Scientist: A phenylalanine sits on one of the target's helices, beside the face of a sheet, and our two-helix minibinder lies across both. The target is a bacterial PAS domain S-box protein.

Target sequence: MDERAKMPLREDDERRRAEAALQGADERLPQVALSKIARDLTGRRRDEEKFRGLLESTPDAMVIVDAEGKIVLVNTQTEKLFGYGREELLGQPVEVFVPESMRAKHVQQRNGYLANPVVRPMGLGLNLYGVRKDGSQFPVEISLGPFETEEGLLVSAAIRDISERER

Starting binder, 71 residues: SKLIELMSSFVKTNVLKYQGMIDLYKEYKERGDPDAEILEEYIKEYEEIIKKIKKRFEEIKKEIEEEEKEQ

Colleague: That phenylalanine is target F51. Every structure and binding effect we discuss is computed, not measured. Each round mutates the running best, which begins as the starting binder.

Scientist: Does K17H, in the binder's first helix, cost us any predicted binding?

Colleague: Yes, binding is lost in the model. K17 lies along target S143, L144 and G145 and hydrogen-bonds to the side chain and backbone of S156. Histidine bonds to S143 and touches A158, but gives up S156. The shorter, stiffer side chain probably cannot match lysine's reach, and K17 stays.

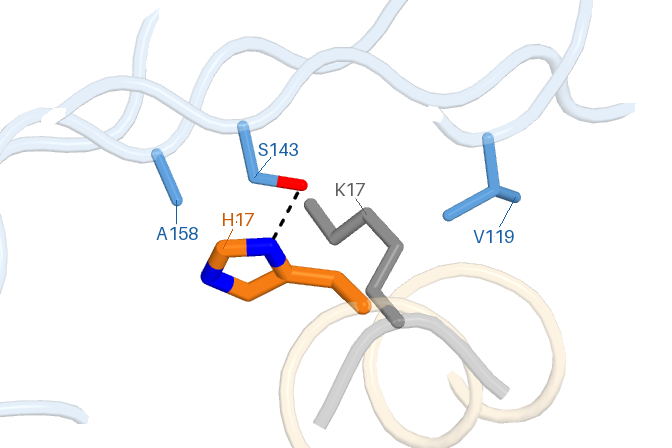
K17H near target V119, S143 and A158, with the old binder laid onto the new pose, the old side chain gray, the new one orange and target residues blue. In every panel, a dashed line is a polar contact in that particular model; the discussion ignores those that don't recur across predictions.

Scientist: Is the F57L variant, in the second helix, predicted to be a stronger or weaker binder than the running best?

Colleague: Neither, it is about on par. Both side chains only graze target L54, so the aromatic ring apparently adds little at this interface. F57 remains.

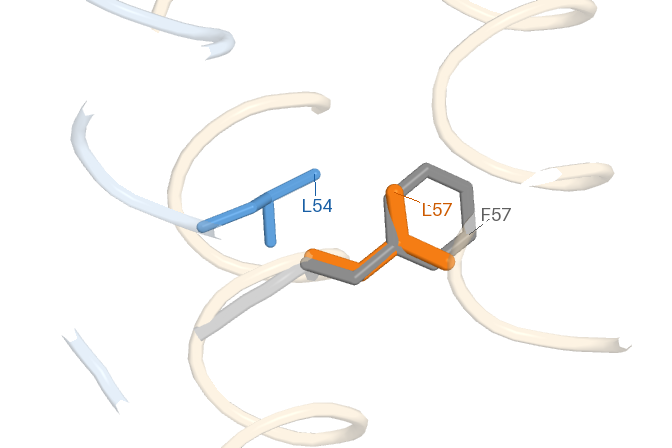
F57L beside target L54.

Scientist: In the computational model, does E63Y tighten or loosen the complex?

Colleague: Neither; modelled binding is essentially unchanged. E63, in the second helix, forms a salt bridge with target K50, whereas tyrosine rests against that lysine. Packing may make up for the lost charge pair, though contacts also shift along the first helix. We keep E63.

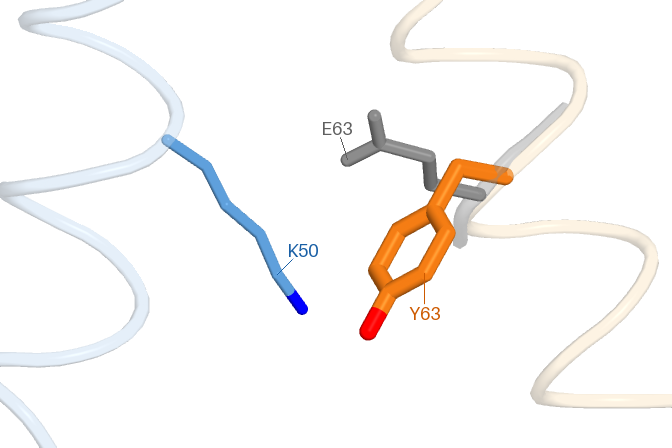
E63Y beside target K50.

Scientist: Compare the variant carrying L24A and L39N with the running best. Which is expected to bind more tightly?

Colleague: Neither; they look equivalent. In the first helix, L24 touches P121 in a target loop, and alanine touches nearby L124 instead. In the second, L39 only brushes target R165, and asparagine finds no lasting partner. Neither leucine seems essential, but the pair is not adopted.

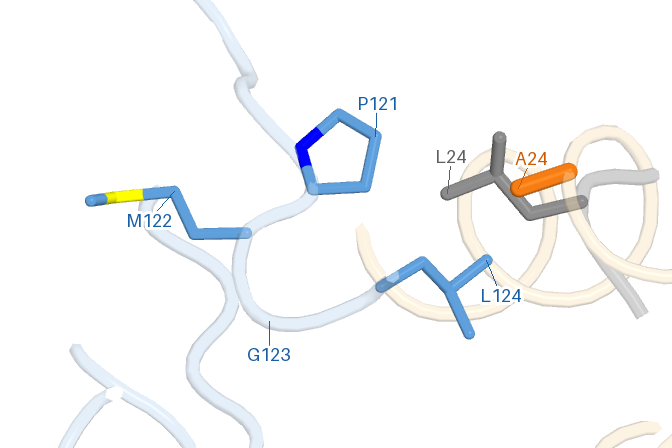
L24A near target P121, M122, G123 and L124.

Scientist: Does Y25W render the binder less effective in the prediction?

Colleague: Yes, less effective. Y25, in the first helix, hydrogen-bonds to E141 on the target's sheet. Tryptophan loses that bond and hardly reaches target R165, while the salt bridge from binder D33 to R165 also disappears. The bulkier ring probably cannot place its donor where the tyrosine hydroxyl sits. Y25 stays.

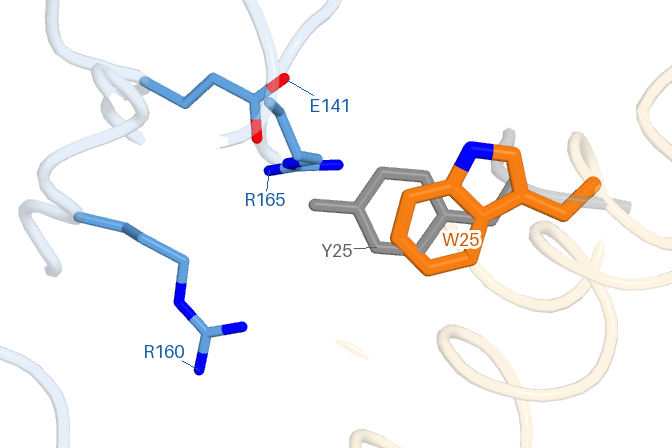
Y25W near target E141, R160 and R165.

Scientist: Say we engineered S9K into the first helix. Gain, loss, or no real change in predicted binding?

Colleague: Gain. Serine only skims target F147 and E148. Lysine packs against the F147 ring and hydrogen-bonds to the E148 backbone. Its long carbon chain and polar tip plausibly suit a strand that offers both kinds of partner. S9K joins the running best.

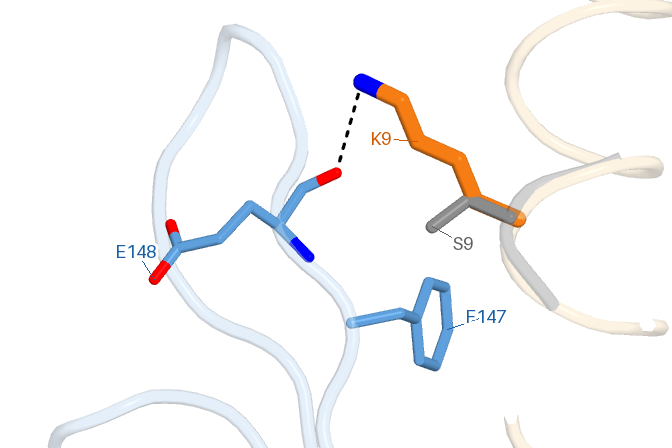
S9K beside target F147 and E148.

Scientist: Does I53L, in the second helix, cost us anything in modelled binding?

Colleague: No cost; predicted binding holds. Isoleucine is at the fringe of target L54 and S57, and leucine settles against L54. Elsewhere, binder Y28 loses a hydrogen bond to the target's L124 backbone, which may offset the closer packing. I53 remains.

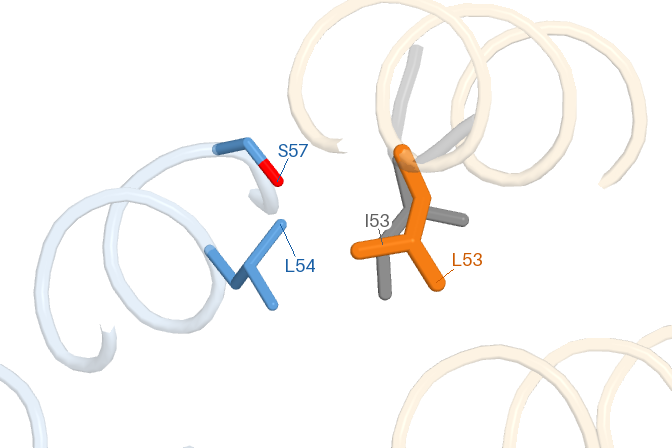
I53L beside target L54 and S57.

Scientist: With K9G and L16K together, both in the first helix, is the predicted binder stronger or weaker than the running best?

Colleague: Neither, it is roughly level. Glycine gives up the bond to target E148 and most contact with F147, while K16 touches target V119 as leucine does. The contacts don't explain why losing K9 is tolerated. L16K might compensate, but it is not tested alone. We keep K9 and L16.

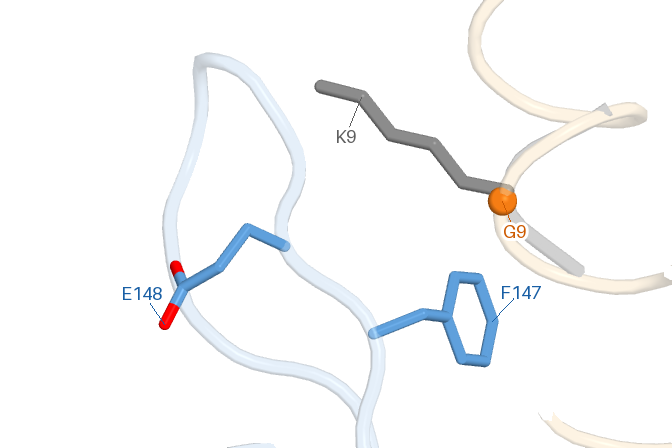
K9G beside target F147 and E148.

Scientist: Does Y42R tighten or loosen the modelled complex?

Colleague: Neither; it holds about as before. Y42, in the second helix, lies against target R165 and hydrogen-bonds to it. Arginine instead forms a salt bridge with target E141, but comes close to the positive R160. Attraction and repulsion may cancel on this mixed-charge patch. Y42 stays.

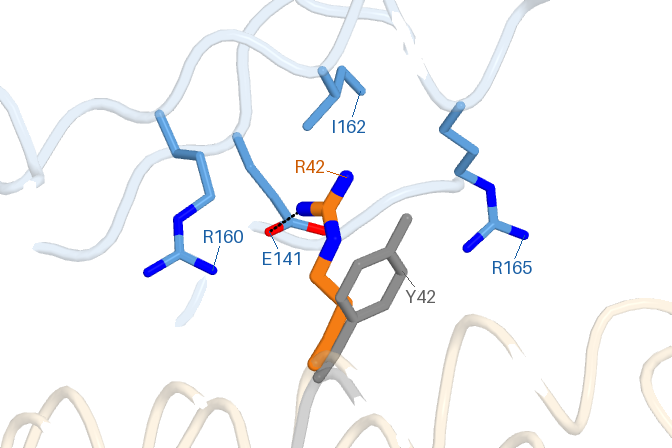
Y42R among target E141, R160, I162 and R165.

Scientist: Compare the variant carrying G20A and K52L with the running best. Which binds more tightly in the model?

Colleague: The variant does. In the first helix, G20 scarcely meets target P121, whereas alanine's methyl group packs against it. In the second, position 52 only grazes target S57 as either lysine or leucine. Binder K17 also gains contact with target V119 and G145 and a bond to S143, while binder N14 loses its bond to S156.

Scientist: Can we tell which mutation is responsible?

Colleague: No, because neither appears alone. The methyl may fill a small gap, and alanine favors a helix more than glycine does, but leucine could contribute too. Both are carried forward.

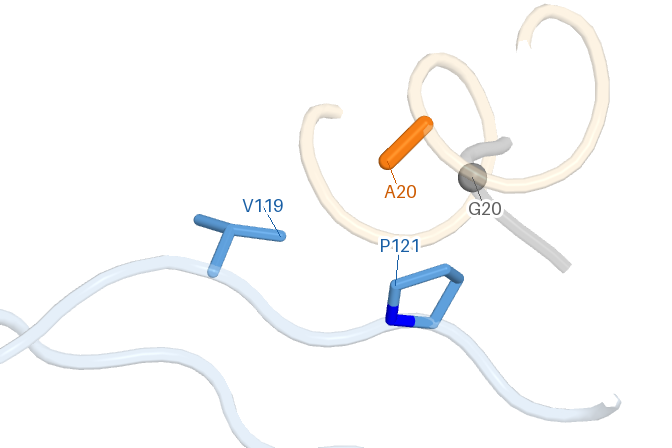
G20A beside target V119 and P121.

Scientist: Do D35K and I53L together make the binder less effective, as predicted?

Colleague: No; it looks equally effective. Both sit in the second helix. D35 brushes target R167, and lysine brushes the loop from G123 to G125 instead. Position 53 trades target T58 for L54. These look like exchanges of comparable contacts, and neither mutation is retained.

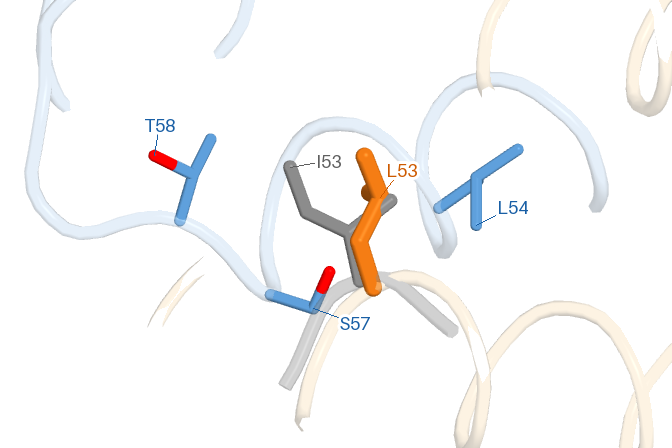
I53L near target L54, S57 and T58.

Scientist: Say we engineered M7Y and K17Y into the first helix. Gain, loss, or no real change in the prediction?

Colleague: A large loss. In the running best, M7 nestles against target F51 and L54, and K17 bonds to S143 and S156. The variant has no reliable placement on the target, so its contacts cannot be read. Rigid rings may crowd sites suited to flexible chains. The histidine result makes position 17 a suspect, but we cannot divide the blame. Both mutations are dropped.

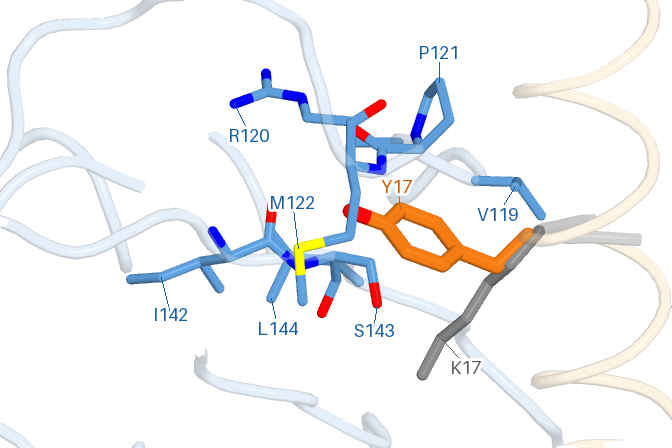
K17Y, with the variant laid onto the earlier design's pose, near target V119 to M122 and I142 to L144.

Scientist: Do E5R and L24D, both in the first helix, cost us any computed binding?

Colleague: No cost; it holds in the model. Position 5 has no persistent target partner with either charge. Position 24 moves from target L124 to P121. Its tolerance of aspartate here, and alanine earlier, suggests an exposed rim position, though both come with a second mutation. The running best is unchanged.

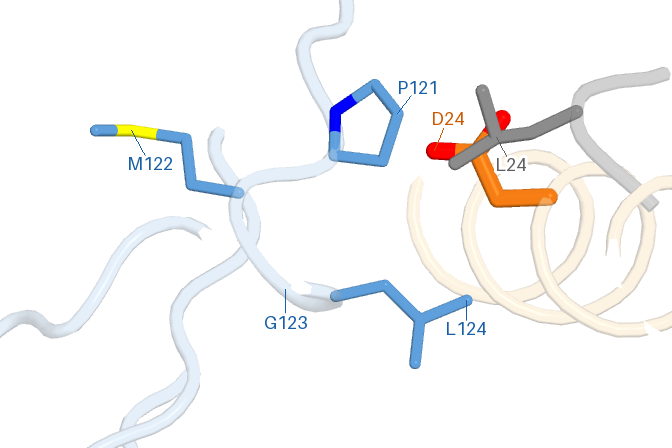
L24D near target P121, M122, G123 and L124.

Scientist: Is Y46Q, in the second helix, expected to give a stronger or weaker binder?

Colleague: Neither, it is about on par. Y46 hydrogen-bonds to target D60 and lies against M122 and R160, and glutamine maintains none of that. Binder Y42 and I53 pick up packing on target R165 and L54, respectively, which might compensate. A well-connected residue can still be replaceable in these predictions. Y46 remains.

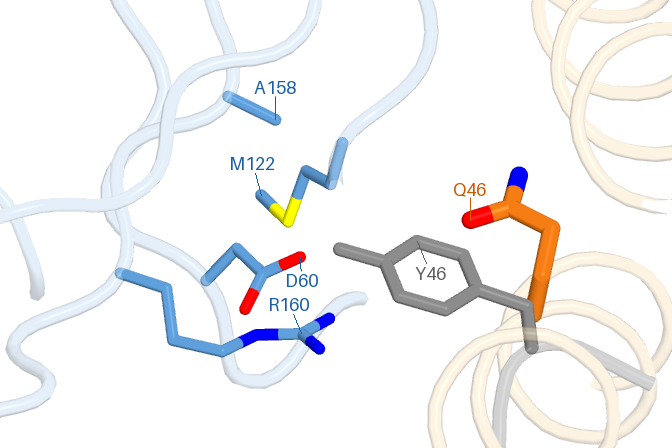
Y46Q near target D60, M122, A158 and R160.

Scientist: In the model, do L3Y and M7A, early in the first helix, tighten or loosen the complex?

Colleague: They loosen it. L3 rests on target D47 and K50. Tyrosine keeps those, reaches F51 and adds hydrogen bonding to the target helix's backbone. Alanine, however, loses methionine's contact with F51 and hardly touches L54. Uncovering that hydrophobic patch may outweigh the new contacts, though neither mutation is isolated. We keep L3 and M7.

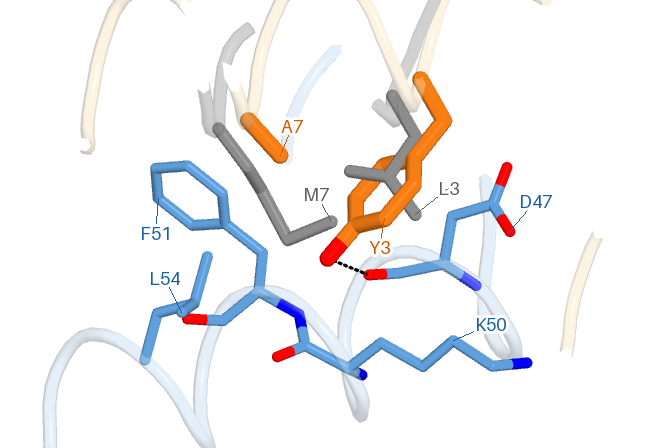
L3Y and M7A against target D47, K50, F51 and L54.

Scientist: Compare the I60L variant with the running best. Which has the tighter predicted binding?

Colleague: Neither; they look equivalent. From the second helix, both side chains lean on target K50 and L54. They have the same size and similar hydrophobicity, and the branching seems unimportant here. I60 stays.

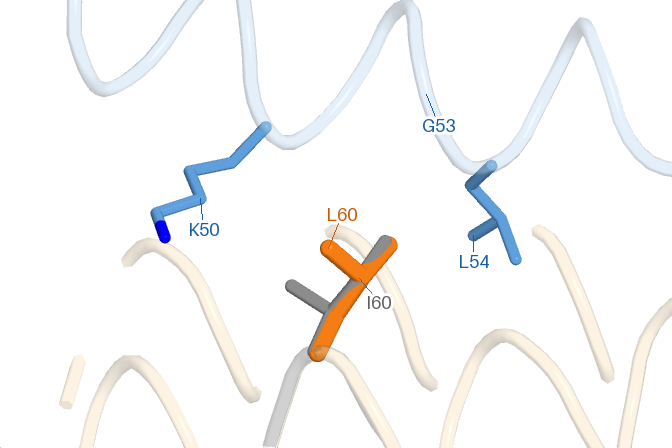
I60L beside target K50, G53 and L54.

Scientist: Does L6T, in the first helix, render the modelled binder less effective?

Colleague: Yes, less effective. L6 touches target F51, F147 and T149. Threonine keeps F51 and T149 but loses F147, and binder K17 loses some contacts farther along. A short, polar side chain probably cannot bridge the two aromatic rings as leucine does. L6 stays.

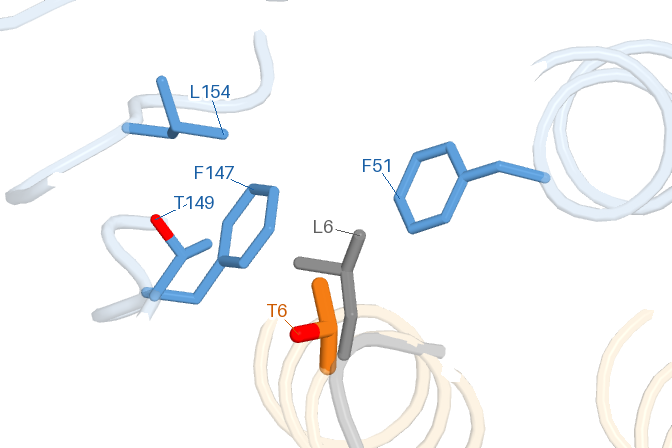
L6T among target F51, F147, T149 and L154.

Scientist: Which design comes out best overall?

Colleague: The one carrying S9K, G20A and K52L. It is predicted to bind better than the start, and its interface is modelled with confidence.

Final sequence: SKLIELMSKFVKTNVLKYQAMIDLYKEYKERGDPDAEILEEYIKEYEEIIKLIKKRFEEIKKEIEEEEKEQ

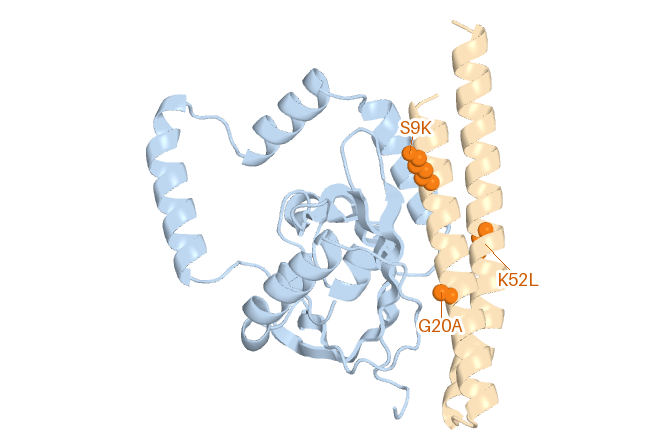
The whole final complex, with the target pale blue, the binder pale orange and side chains that differ from the start as orange spheres.

Scientist: So what does this target want from a binder?

Colleague: The predictions favor hydrophobic side chains from the first helix over target F51, L54 and F147: leucine at binder position 6, probably methionine at 7, and F10, which is never mutated but sits deep in that patch. Along the sheet, they favor a long, flexible lysine at 17 for target S143 and S156, and tyrosine at 25 for E141. Lysine at 9 improves on serine, though it may be replaceable. Alanine at 20, against target P121, is favored together with leucine at 52.

The second helix is more forgiving, with aliphatic residues near target L54 and replaceable contacts at binder positions 42, 46 and 63. The predictions argue against shrinking the hydrophobic side chains at 6 and probably 7, putting a ring at 17, or enlarging Y25 to tryptophan.